Fitting an antibody to a charged, helical surface

How can a binder cover a surface where acidic and basic side chains lie among aromatic and aliphatic ones? Burying nonpolar groups is generally favourable, but a polar group stripped of water needs a new partner. This is the problem posed by a largely helical site on the nucleotide modification associated domain-containing protein of an unclassified Prymnesiovirus, whose sequence here may represent just one domain.

Target: MEFTTDRVAQMKAVQDEGLELFKKKNQDYGDAFATYGVVGVLVRMGDKISRLQSVTAKQVSLVDTESLRDTLIDLHNYSAMAIMLLDEDKDKLSNITSK

Starting antibody Fv: VH: QVQLTESGPGLVAPSQSLSITCTVSGFSLTSYDVHWVRQPPGKGLEWLVVIYLVDIKGYNSALKSRLSISKDNSKSQVFLKMNSLQTDDTAMYYCARNTYFDYWGQGTTLTVSS VL: DIELTQSPATLSVTPGDSVSLSCRASQSSSTDLHWYQQKSHESPRLLIKYADESVSGIPSRFSGSGSGTDFTLSINSVETEDFGMYFCQQDDLFWSTFGGGTKLEIK

Predicted structure:
Amino acid sequence: MEFTTDRVAQMKAVQDEGLELFKKKNQDYGDAFATYGVVGVLVRMGDKISRLQSVTAKQVSLVDTESLRDTLIDLHNYSAMAIMLLDEDKDKLSNITSK
Amino acid sequence: QVQLTESGPGLVAPSQSLSITCTVSGFSLTSYDVHWVRQPPGKGLEWLVVIYLVDIKGYNSALKSRLSISKDNSKSQVFLKMNSLQTDDTAMYYCARNTYFDYWGQGTTLTVSS
Amino acid sequence: DIELTQSPATLSVTPGDSVSLSCRASQSSSTDLHWYQQKSHESPRLLIKYADESVSGIPSRFSGSGSGTDFTLSINSVETEDFGMYFCQQDDLFWSTFGGGTKLEIK
């Protein structure tokens, strides 16, 4: 049985949206995905976080939920991609901590 | 004051290799990414390669087999190398900082001609 | 690879006109889309970052908008110093791509 039907359905809807975006982009990501590794993805996640902090601090627009939402969807996918790569190569994760 | 300056050979023969240096000041290469972008005469901009603040690199897929990038953090220098030059590699070569290119060098012209 | 299509290729206007320049991505760019100005014999200059964020030192007459695949750079009341080339740039996870450019010229 579902424990929290509304919240579980909300989570699945967001994850499904992320998956559909990933499917479209993965055709282009191919060799780059394997080459970049966890370290590369984490660097790019940092860029997304910096953008989110800037938007919320500056209040560049009155309400810009689409821009914020798009950045969060990317960050969600990048986190999943980092986990996928981490499960394949734990040595690359240790190199990030020496940064 | 943030500054980027490209230096290169100017004229190179076909089939030879290009080596260009980007010297930076006003920021650390351990804090910012540096990209290379080129512009053929009278044409648009073409992104080539990035070296991240960590030692991770990204390449234009069409050119990856001919490109290499490295840096020396202590000298504040980024090095671009391109092999097997052809006449259509003739362009202005720029280095630029960050993922949105907030600072650009003045560029250095490469002419590939016999 | 993501392709960026800029239109029109050339836009002829009189100073004081307001104009819009289009950049269309072949697939969604999120908001990782940046705009540059390049005047004759100069390096490009960043105008707008992340589709709609202002950049320090850029006149307020420049603004950006867009989502998904369609992005717009707007110039409110074009000044004579604004004539030149305008490029959009997509900043994806693994690579970057530029549009072909729009030339803004005096009518």
């Amino acid at each position: 049985m579902e424990f929290t039907t509304d919240r579980v359905a909300q989570m699945k809807a967001v994850q499904d949206e992320g998956l559909e975006l990933f499917k479209k982009k993965n055709q282009d990501y191919g060799d780059a995905f394997a080459t970049y590794g966890v370290v590369g993805v984490l660097v790019r996640m940092g860029d997304k976080i910096s953008r989110l902090q800037s938007v919320t601090a500056k209040q560049v627009s009155l309400v810009d939920t689409e821009s914020l939402r798009d950045t969060l969807i990317d960050l969600h996918n990048y986190s999943a991609m980092a986990i996928m790569l981490l499960d394949e190569d734990k040595d690359k994760l240790s190199n990030i901590t020496s940064k | 004051q943030v500054q980027l300056t490209e230096s290169g050979p100017g004229l190179v023969a076909p089939s030879q290799s290009l080596s260009i240096t980007c010297t930076v000041s006003g920021f650390s290469l351990t804090s910012y990414d540096v990209h290379w972008v080129r512009q053929p005469p009278g044409k648009g901009l073409e992104w080539l390669v990035v070296i991240y603040l960590v030692d991770i690199k990204g390449y234009n897929s069409a050119l990856k087999s001919r490109l290499s990038i490295s840096k020396d953090n202590s000298k504040s220098q980024v090095f671009l190398k391109m092999n097997s030059l052809q006449t259509d590699d003739t362009a202005m070569y720029y280095c630029a900082r960050n993922t949105y290119f907030d600072y650009w060098g003045q560029g250095t012209t490469l002419t590939v001609s016999s | 690879d993501i392709e960026l299509t800029q239109s029109p290729a050339t836009l002829s206007v009189t100073p004081g006109d307001s104009v819009s320049l289009s950049c269309r991505a072949s697939q969604s760019s999120s908001t990782d889309l940046h705009w540059y100005q390049q005047k004759s014999h100069e390096s490009p200059r960043l105008l707008i970052k992340y589709a709609d964020e202002s950049v320090s030192g850029i006149p307020s007459r420049f603004s950006g908008s867009g989502s998904g695949t369609d992005f717009t750079l707007s110039i409110n009341s074009v000044e004579t110093e604004d004539f030149g080339m305008y490029f959009c740039q997509q900043d994806d996870l693994f690579w970057s791509t530029f549009g072909g450019g729009t030339k803004l010229e005096i009518k």

All structures and binding effects here are computed estimates that experiments would have to confirm. Antibody residues are marked HC (heavy chain) or LC (light chain), and unmarked residues belong to the target. Numbering runs sequentially along each chain. Each mutant is made from and compared with the best design so far, and its mutations are carried forward only if it does better.

1. Problem: Does combining LC Gln27 to Trp with LC Phe94 to Leu gain or lose affinity? Solution: Neither; predicted affinity is conserved. In CDR-L1, LC Trp27 trades a hydrogen bond with Asp28 for packing against Lys24 and Lys25. In CDR-L3, LC Leu94 still meets Tyr29, Ala32, Phe33 and Tyr36, but loses Met81 and a backbone hydrogen bond to Tyr36. Gains and losses may cancel.

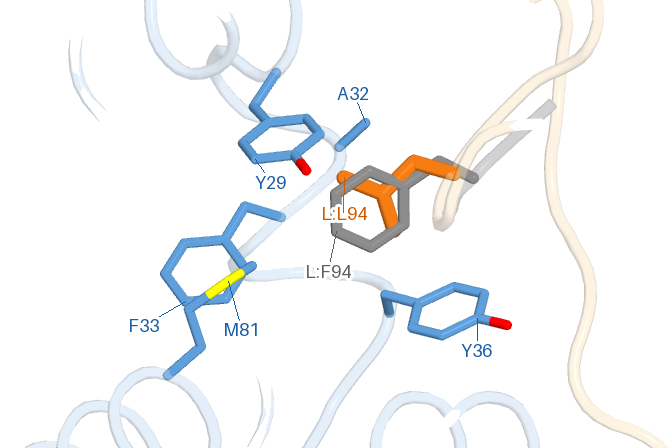
LC Phe94 to Leu beside Tyr29, Phe33, Tyr36 and Met81, with the old side chain gray, the new one orange and target residues blue. The close-ups each come from a single predicted structure, whose polar contacts are dashed; the text counts only contacts that most of the models share.

2. Problem: Is complex formation favoured or disfavoured by HC Tyr52 to Met? Solution: Favoured, by prediction. This CDR-H2 residue gives up its packing and hydrogen bond with Tyr36, keeps Val43 and Arg44, and reaches Gly40. Meanwhile Arg44 switches its salt bridge from LC Asp91 to HC Asp33. A flexible chain probably follows this helix better than a rigid ring. The mutation is kept.

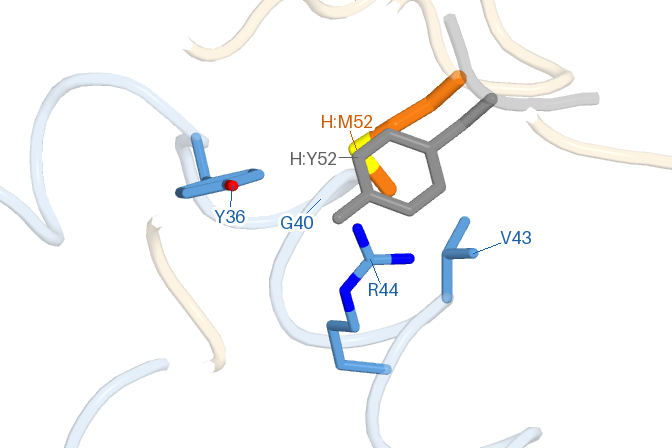
HC Tyr52 to Met near Tyr36, Gly40, Val43 and Arg44.

3. Problem: With LC Gln27 to Lys and LC Asp32 to Arg, does the antibody hold on as well as before? Solution: No, it is predicted to hold far less well, and no reliable pose emerges. Previously LC Gln27 rested against Lys25, and LC Asp32 paired with Lys48 despite nearby Asp74. Positive charges facing these lysines could be repelled, though neither mutation is tested alone.

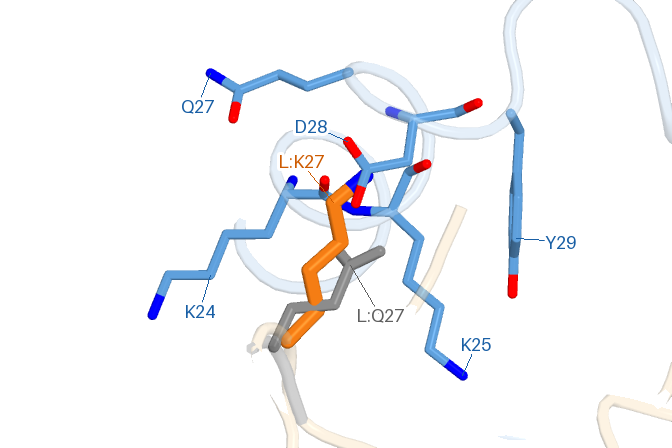
LC Gln27 to Lys, laid onto the earlier design's pose, near the target's Lys24, Lys25 and Asp28.

4. Problem: Characterise the binding outcome of HC Met52 to Phe. Solution: Predicted binding is impaired. The ring touches only Arg44, abandoning Gly40 and Val43, and Arg44 returns from HC Asp33 to LC Asp91. Being nonpolar is apparently not enough here; shape seems to matter too.

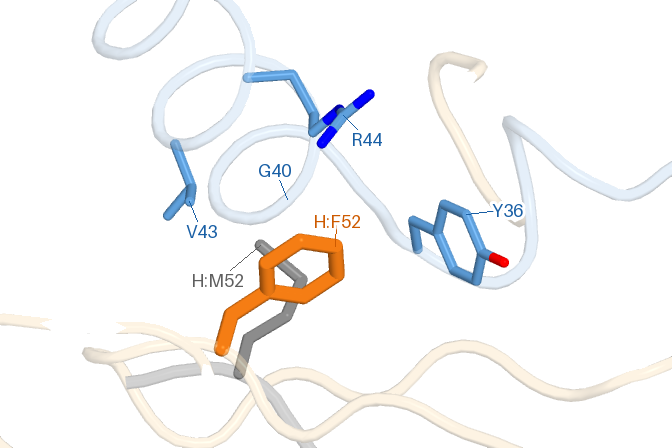
HC Met52 to Phe near Gly40, Val43 and Arg44.

5. Problem: Would HC Ile56 to Ser be a step backward? Solution: No, a predicted step forward. Isoleucine in this CDR-H2 position lies against Tyr36 and Val39. Serine still touches Tyr36 and hydrogen-bonds to the backbone of Tyr36 and Gly40. The HC Lys57 backbone also bonds to Thr35 and Tyr36, and HC Val50 meets Tyr36, suggesting that the loop settles closer. Serine is carried forward.

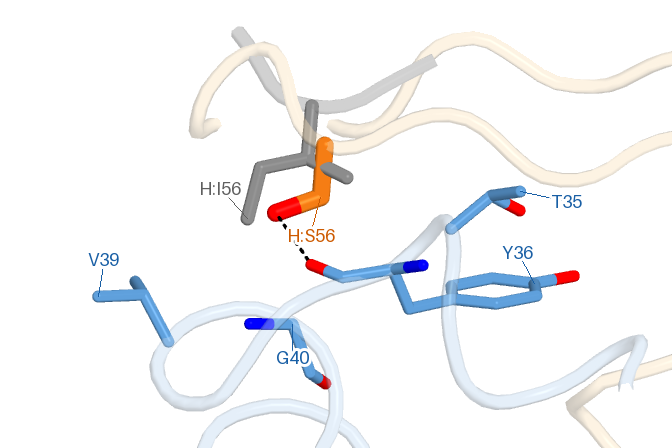
HC Ile56 to Ser beside Thr35, Tyr36, Val39 and Gly40.

6. Problem: Explain whether LC Ser30 to Tyr with LC Leu93 to Gln raises or lowers affinity. Solution: Neither; computed affinity holds steady. LC Tyr30 in CDR-L1 keeps the Asp70 contact and Asp74 hydrogen bond, losing a backbone bond to Lys48. LC Gln93 in CDR-L3 reproduces leucine's contacts with Arg44, Lys48 and Tyr78, so this spot seems to accept a polar tip.

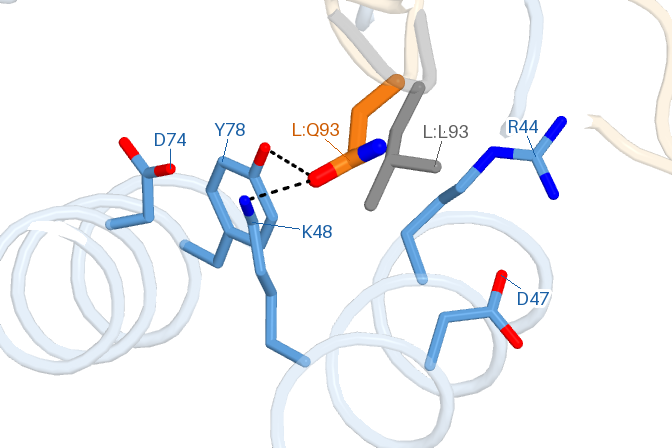
LC Leu93 to Gln among Arg44, Lys48 and Tyr78.

7. Problem: Does LC Ser30 to Asn favour or disfavour the complex? Solution: Neither; formation is predicted to be unaffected. Asparagine exchanges serine's contacts with Lys48, Asp70 and Asp74 for a hydrogen bond to Thr71. This polar patch evidently offers alternative partners.

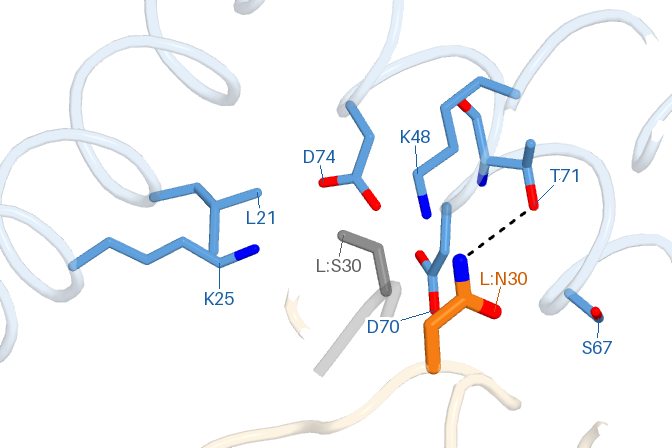
LC Ser30 to Asn near Lys48, Asp70, Thr71 and Asp74.

8. Problem: Does the LC Ser30 to Asp mutant still hold onto the target as well? Solution: Yes, just as well in the model. Aspartate forms a salt bridge with Lys48 and a hydrogen bond with Thr71, but serine's former partner Asp74 is now a neighbouring like charge. Attraction and repulsion plausibly balance.

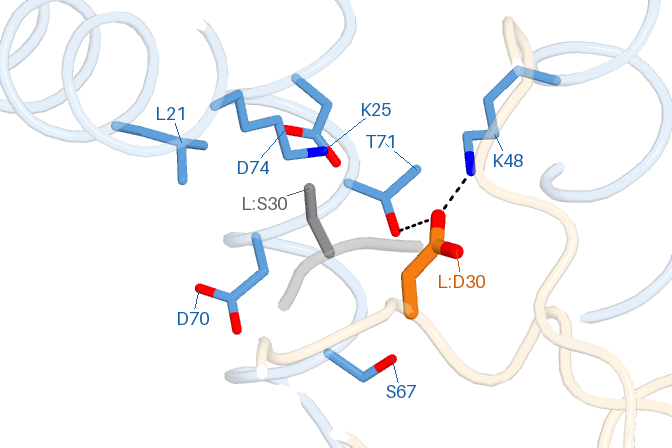
LC Ser30 to Asp near Lys48, Thr71 and Asp74.

9. Problem: How would you characterise binding after HC Ser56 to Asn? Solution: Impaired, according to the prediction. Asparagine keeps the hydrogen bond to the Tyr36 backbone but merely rests against Gly40. Its amide may not match the backbone geometry as neatly as a hydroxyl does.

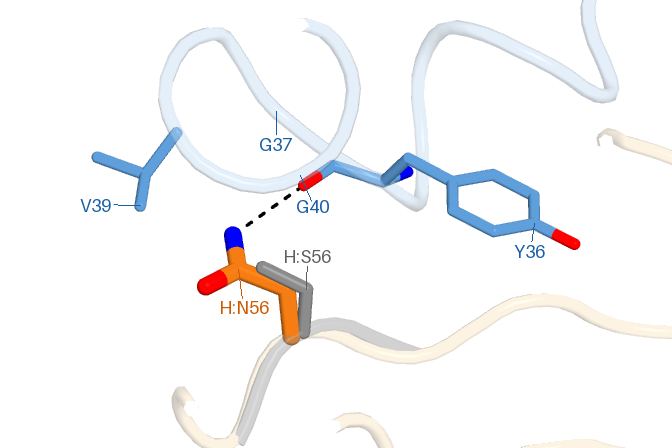
HC Ser56 to Asn beside Tyr36 and Gly40.

10. Problem: Would HC Ser56 to Asp set the binder back? Solution: Yes, predicted binding worsens. Aspartate bonds to the backbone of Gly37 and Gly40 rather than Tyr36 and Gly40. Tyr36 also loses its HC Val50 contact and its backbone bond with HC Lys57. A carboxylate accepts hydrogen bonds but cannot donate them, which may force the loop to shift.

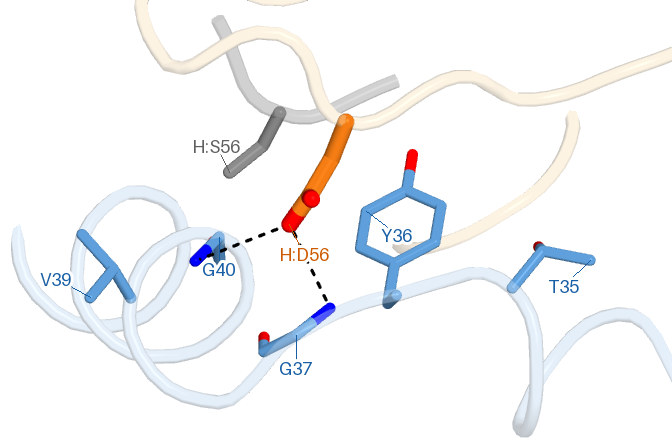
HC Ser56 to Asp beside Tyr36, Gly37 and Gly40.

11. Problem: Does the HC Met52 to Trp mutant gain or lose affinity? Solution: It loses predicted affinity. In this design methionine spans Tyr36, Gly40, Val43 and Arg44, whereas tryptophan misses Arg44. HC Val50 and HC Ser56 lose interactions with Tyr36, and HC Val54 leaves Val43, as though the bulky ring props the loop away.

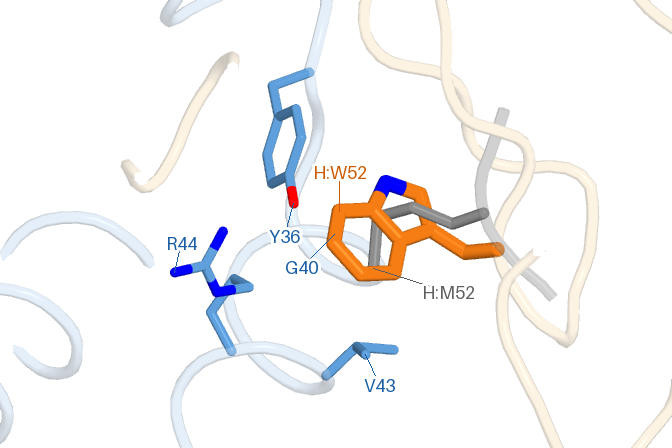
HC Met52 to Trp near Tyr36, Gly40, Val43 and Arg44.

12. Problem: Is complex formation favoured by LC Leu93 to Met together with LC Phe94 to Pro? Solution: The prediction leaves it unaffected. LC Pro94 keeps Phe33 and Tyr36 and adds Tyr29 and Ala32, but gives up Val41, Arg44, Tyr78 and Met81. LC Met93 covers Val41, Arg44 and Tyr78, so the pair seems to redistribute the packing.

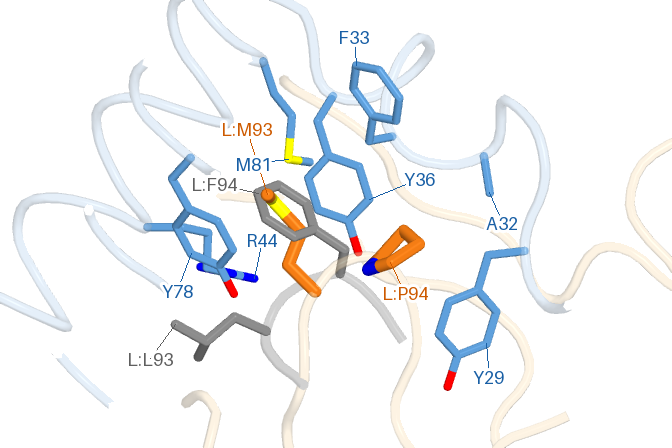
LC Leu93 to Met and LC Phe94 to Pro among Tyr29, Phe33, Tyr36, Arg44 and Tyr78.

13. Problem: After HC Ser56 to Glu, does the antibody hold on as well? Solution: Yes, about as well by computation. Glutamate lies against Tyr36 and Gly40 without serine's hydrogen bonds. The contacts do not explain why this is tolerated, but size or charge alone cannot account for the preferences here.

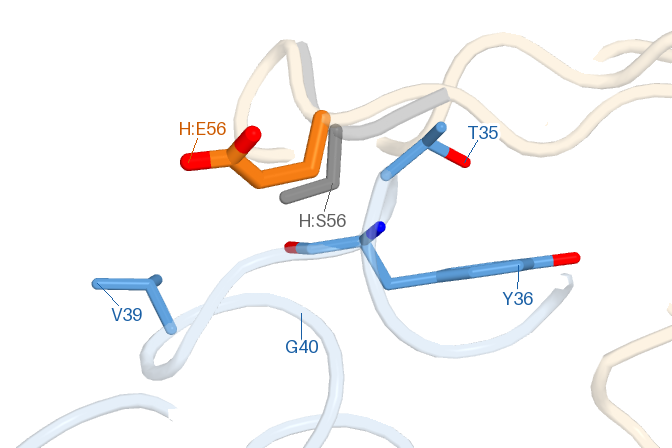
HC Ser56 to Glu beside Tyr36 and Gly40.

14. Problem: Characterise the outcome of HC Val50 to Thr with LC Asp92 to Gly. Solution: Predicted binding is unchanged. HC Thr50, shaped like valine, still touches Tyr36 from CDR-H2. LC Gly92 in CDR-L3 loses the Lys25 salt bridge and Tyr29 contacts, while its backbone bonds to Tyr78. That salt bridge appears dispensable in this combination.

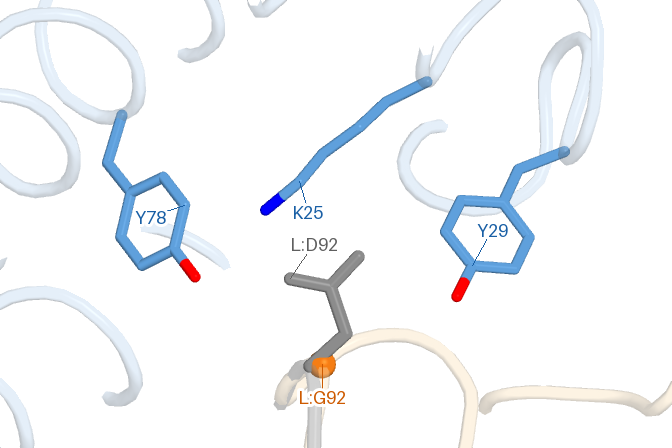
LC Asp92 to Gly near Lys25, Tyr29 and Tyr78.

15. Problem: Would HC Asp33 to Trp with LC Phe94 to Tyr be a step backward? Solution: Yes, predicted binding worsens greatly. HC Trp33 in CDR-H1 replaces the Arg44 salt bridge with packing on Val43 and Arg44, while HC Met52 and HC Val54 lose Val43. LC Tyr94 keeps Phe33 but shifts from the Tyr36 and Met81 region toward Lys25 and Tyr29. Either mutation could be responsible.

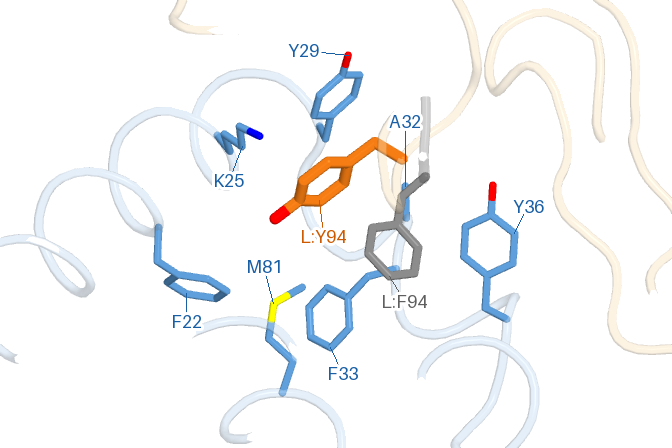
LC Phe94 to Tyr among Lys25, Tyr29, Phe33, Tyr36 and Met81.

16. Problem: Explain whether HC Asp33 to Trp with LC Asp92 to Glu gains or loses affinity. Solution: It loses a great deal of predicted affinity, and the model cannot place the antibody with confidence. The original aspartates paired with Arg44 and Lys25, respectively. Glutamate preserves the charge, so suspicion falls on the tryptophan, without proof.

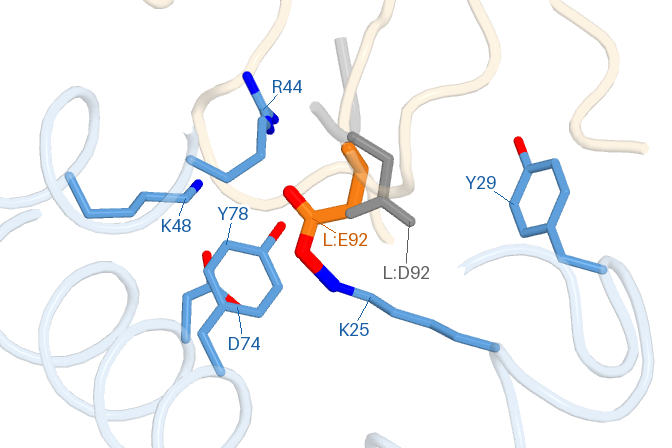
LC Asp92 to Glu near Lys25, Tyr29 and Arg44.

17. Problem: Is the complex favoured or disfavoured by LC Asp91 to Glu with LC Trp95 to Phe? Solution: Favoured, by prediction. In CDR-L3, LC position 91 makes no lasting target contact before or after, and either ring at LC position 95 meets Tyr29. Elsewhere, the backbones of LC Ile2 and LC Tyr50 gain hydrogen bonds to Tyr29 and Arg51, while LC Asp92 leaves Tyr29. The benefit may be indirect and cannot be assigned to either mutation. Both are kept.

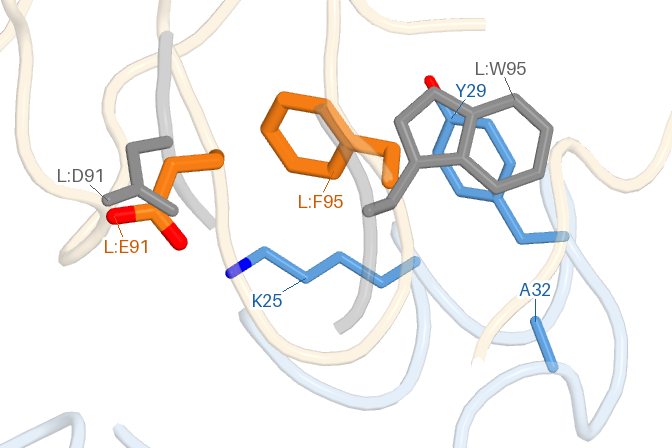
LC Asp91 to Glu and LC Trp95 to Phe, with Lys25, Tyr29 and Ala32.

18. Problem: With HC Asp33 to Asn and LC Phe94 to Leu, does the antibody still hold on as well? Solution: No, its predicted hold is far weaker. Neutral HC Asn33 has no stable target contact, and Arg44 pairs with LC Glu91 instead. LC Leu94 trades Phe22, Lys25 and Met81 for Ala32 and Tyr36, and HC Lys57 loses its backbone bonds. Since this leucine was tolerated in mutant 1, the lost charge is the likelier cause, although the background differs.

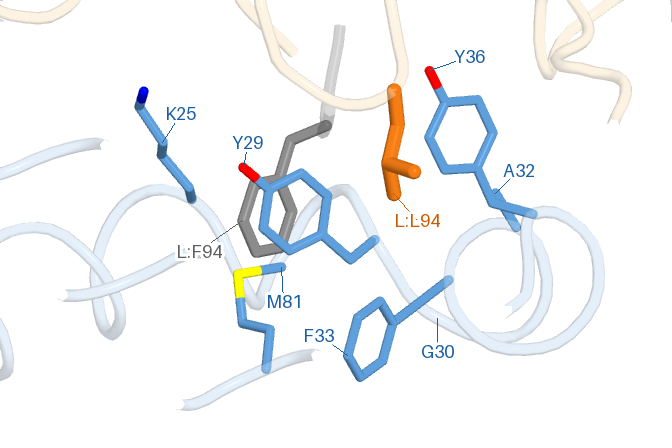
LC Phe94 to Leu among Tyr29, Ala32, Phe33, Tyr36 and Met81.

The best design overall is mutant 17, which carries HC Tyr52 to Met, HC Ile56 to Ser, LC Asp91 to Glu and LC Trp95 to Phe. It has a confidently modelled interface and is predicted to bind far better than the starting antibody.

Final design: VH: QVQLTESGPGLVAPSQSLSITCTVSGFSLTSYDVHWVRQPPGKGLEWLVVIMLVDSKGYNSALKSRLSISKDNSKSQVFLKMNSLQTDDTAMYYCARNTYFDYWGQGTTLTVSS VL: DIELTQSPATLSVTPGDSVSLSCRASQSSSTDLHWYQQKSHESPRLLIKYADESVSGIPSRFSGSGSGTDFTLSINSVETEDFGMYFCQQEDLFFSTFGGGTKLEIK

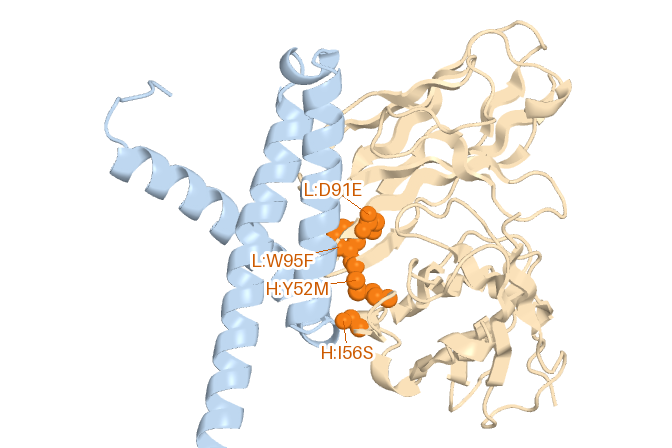
The whole final complex, with the target pale blue, the binder pale orange and side chains that differ from the start as orange spheres.

What does this target want? Along the stretch from Tyr36 to Arg44, the predictions favour flexible methionine at HC position 52, serine bonding to the backbone at HC position 56, and aspartate at HC position 33 opposite Arg44. On the light chain they favour nonpolar packing from position 94 against Tyr29 and Phe33, and glutamate at 91 paired with phenylalanine at 95. The best design also keeps LC Asp32 and LC Glu53 opposite Lys48 and Arg51, while LC positions 30 and 93 accept varied side chains.

The predictions argue against aromatic rings at HC position 52, against isoleucine, asparagine or aspartate at HC position 56, and against placing positive charges at both LC positions 27 and 32. Replacing HC Asp33 also looks risky: every mutant that does so is predicted to bind far worse, though each carries a second mutation.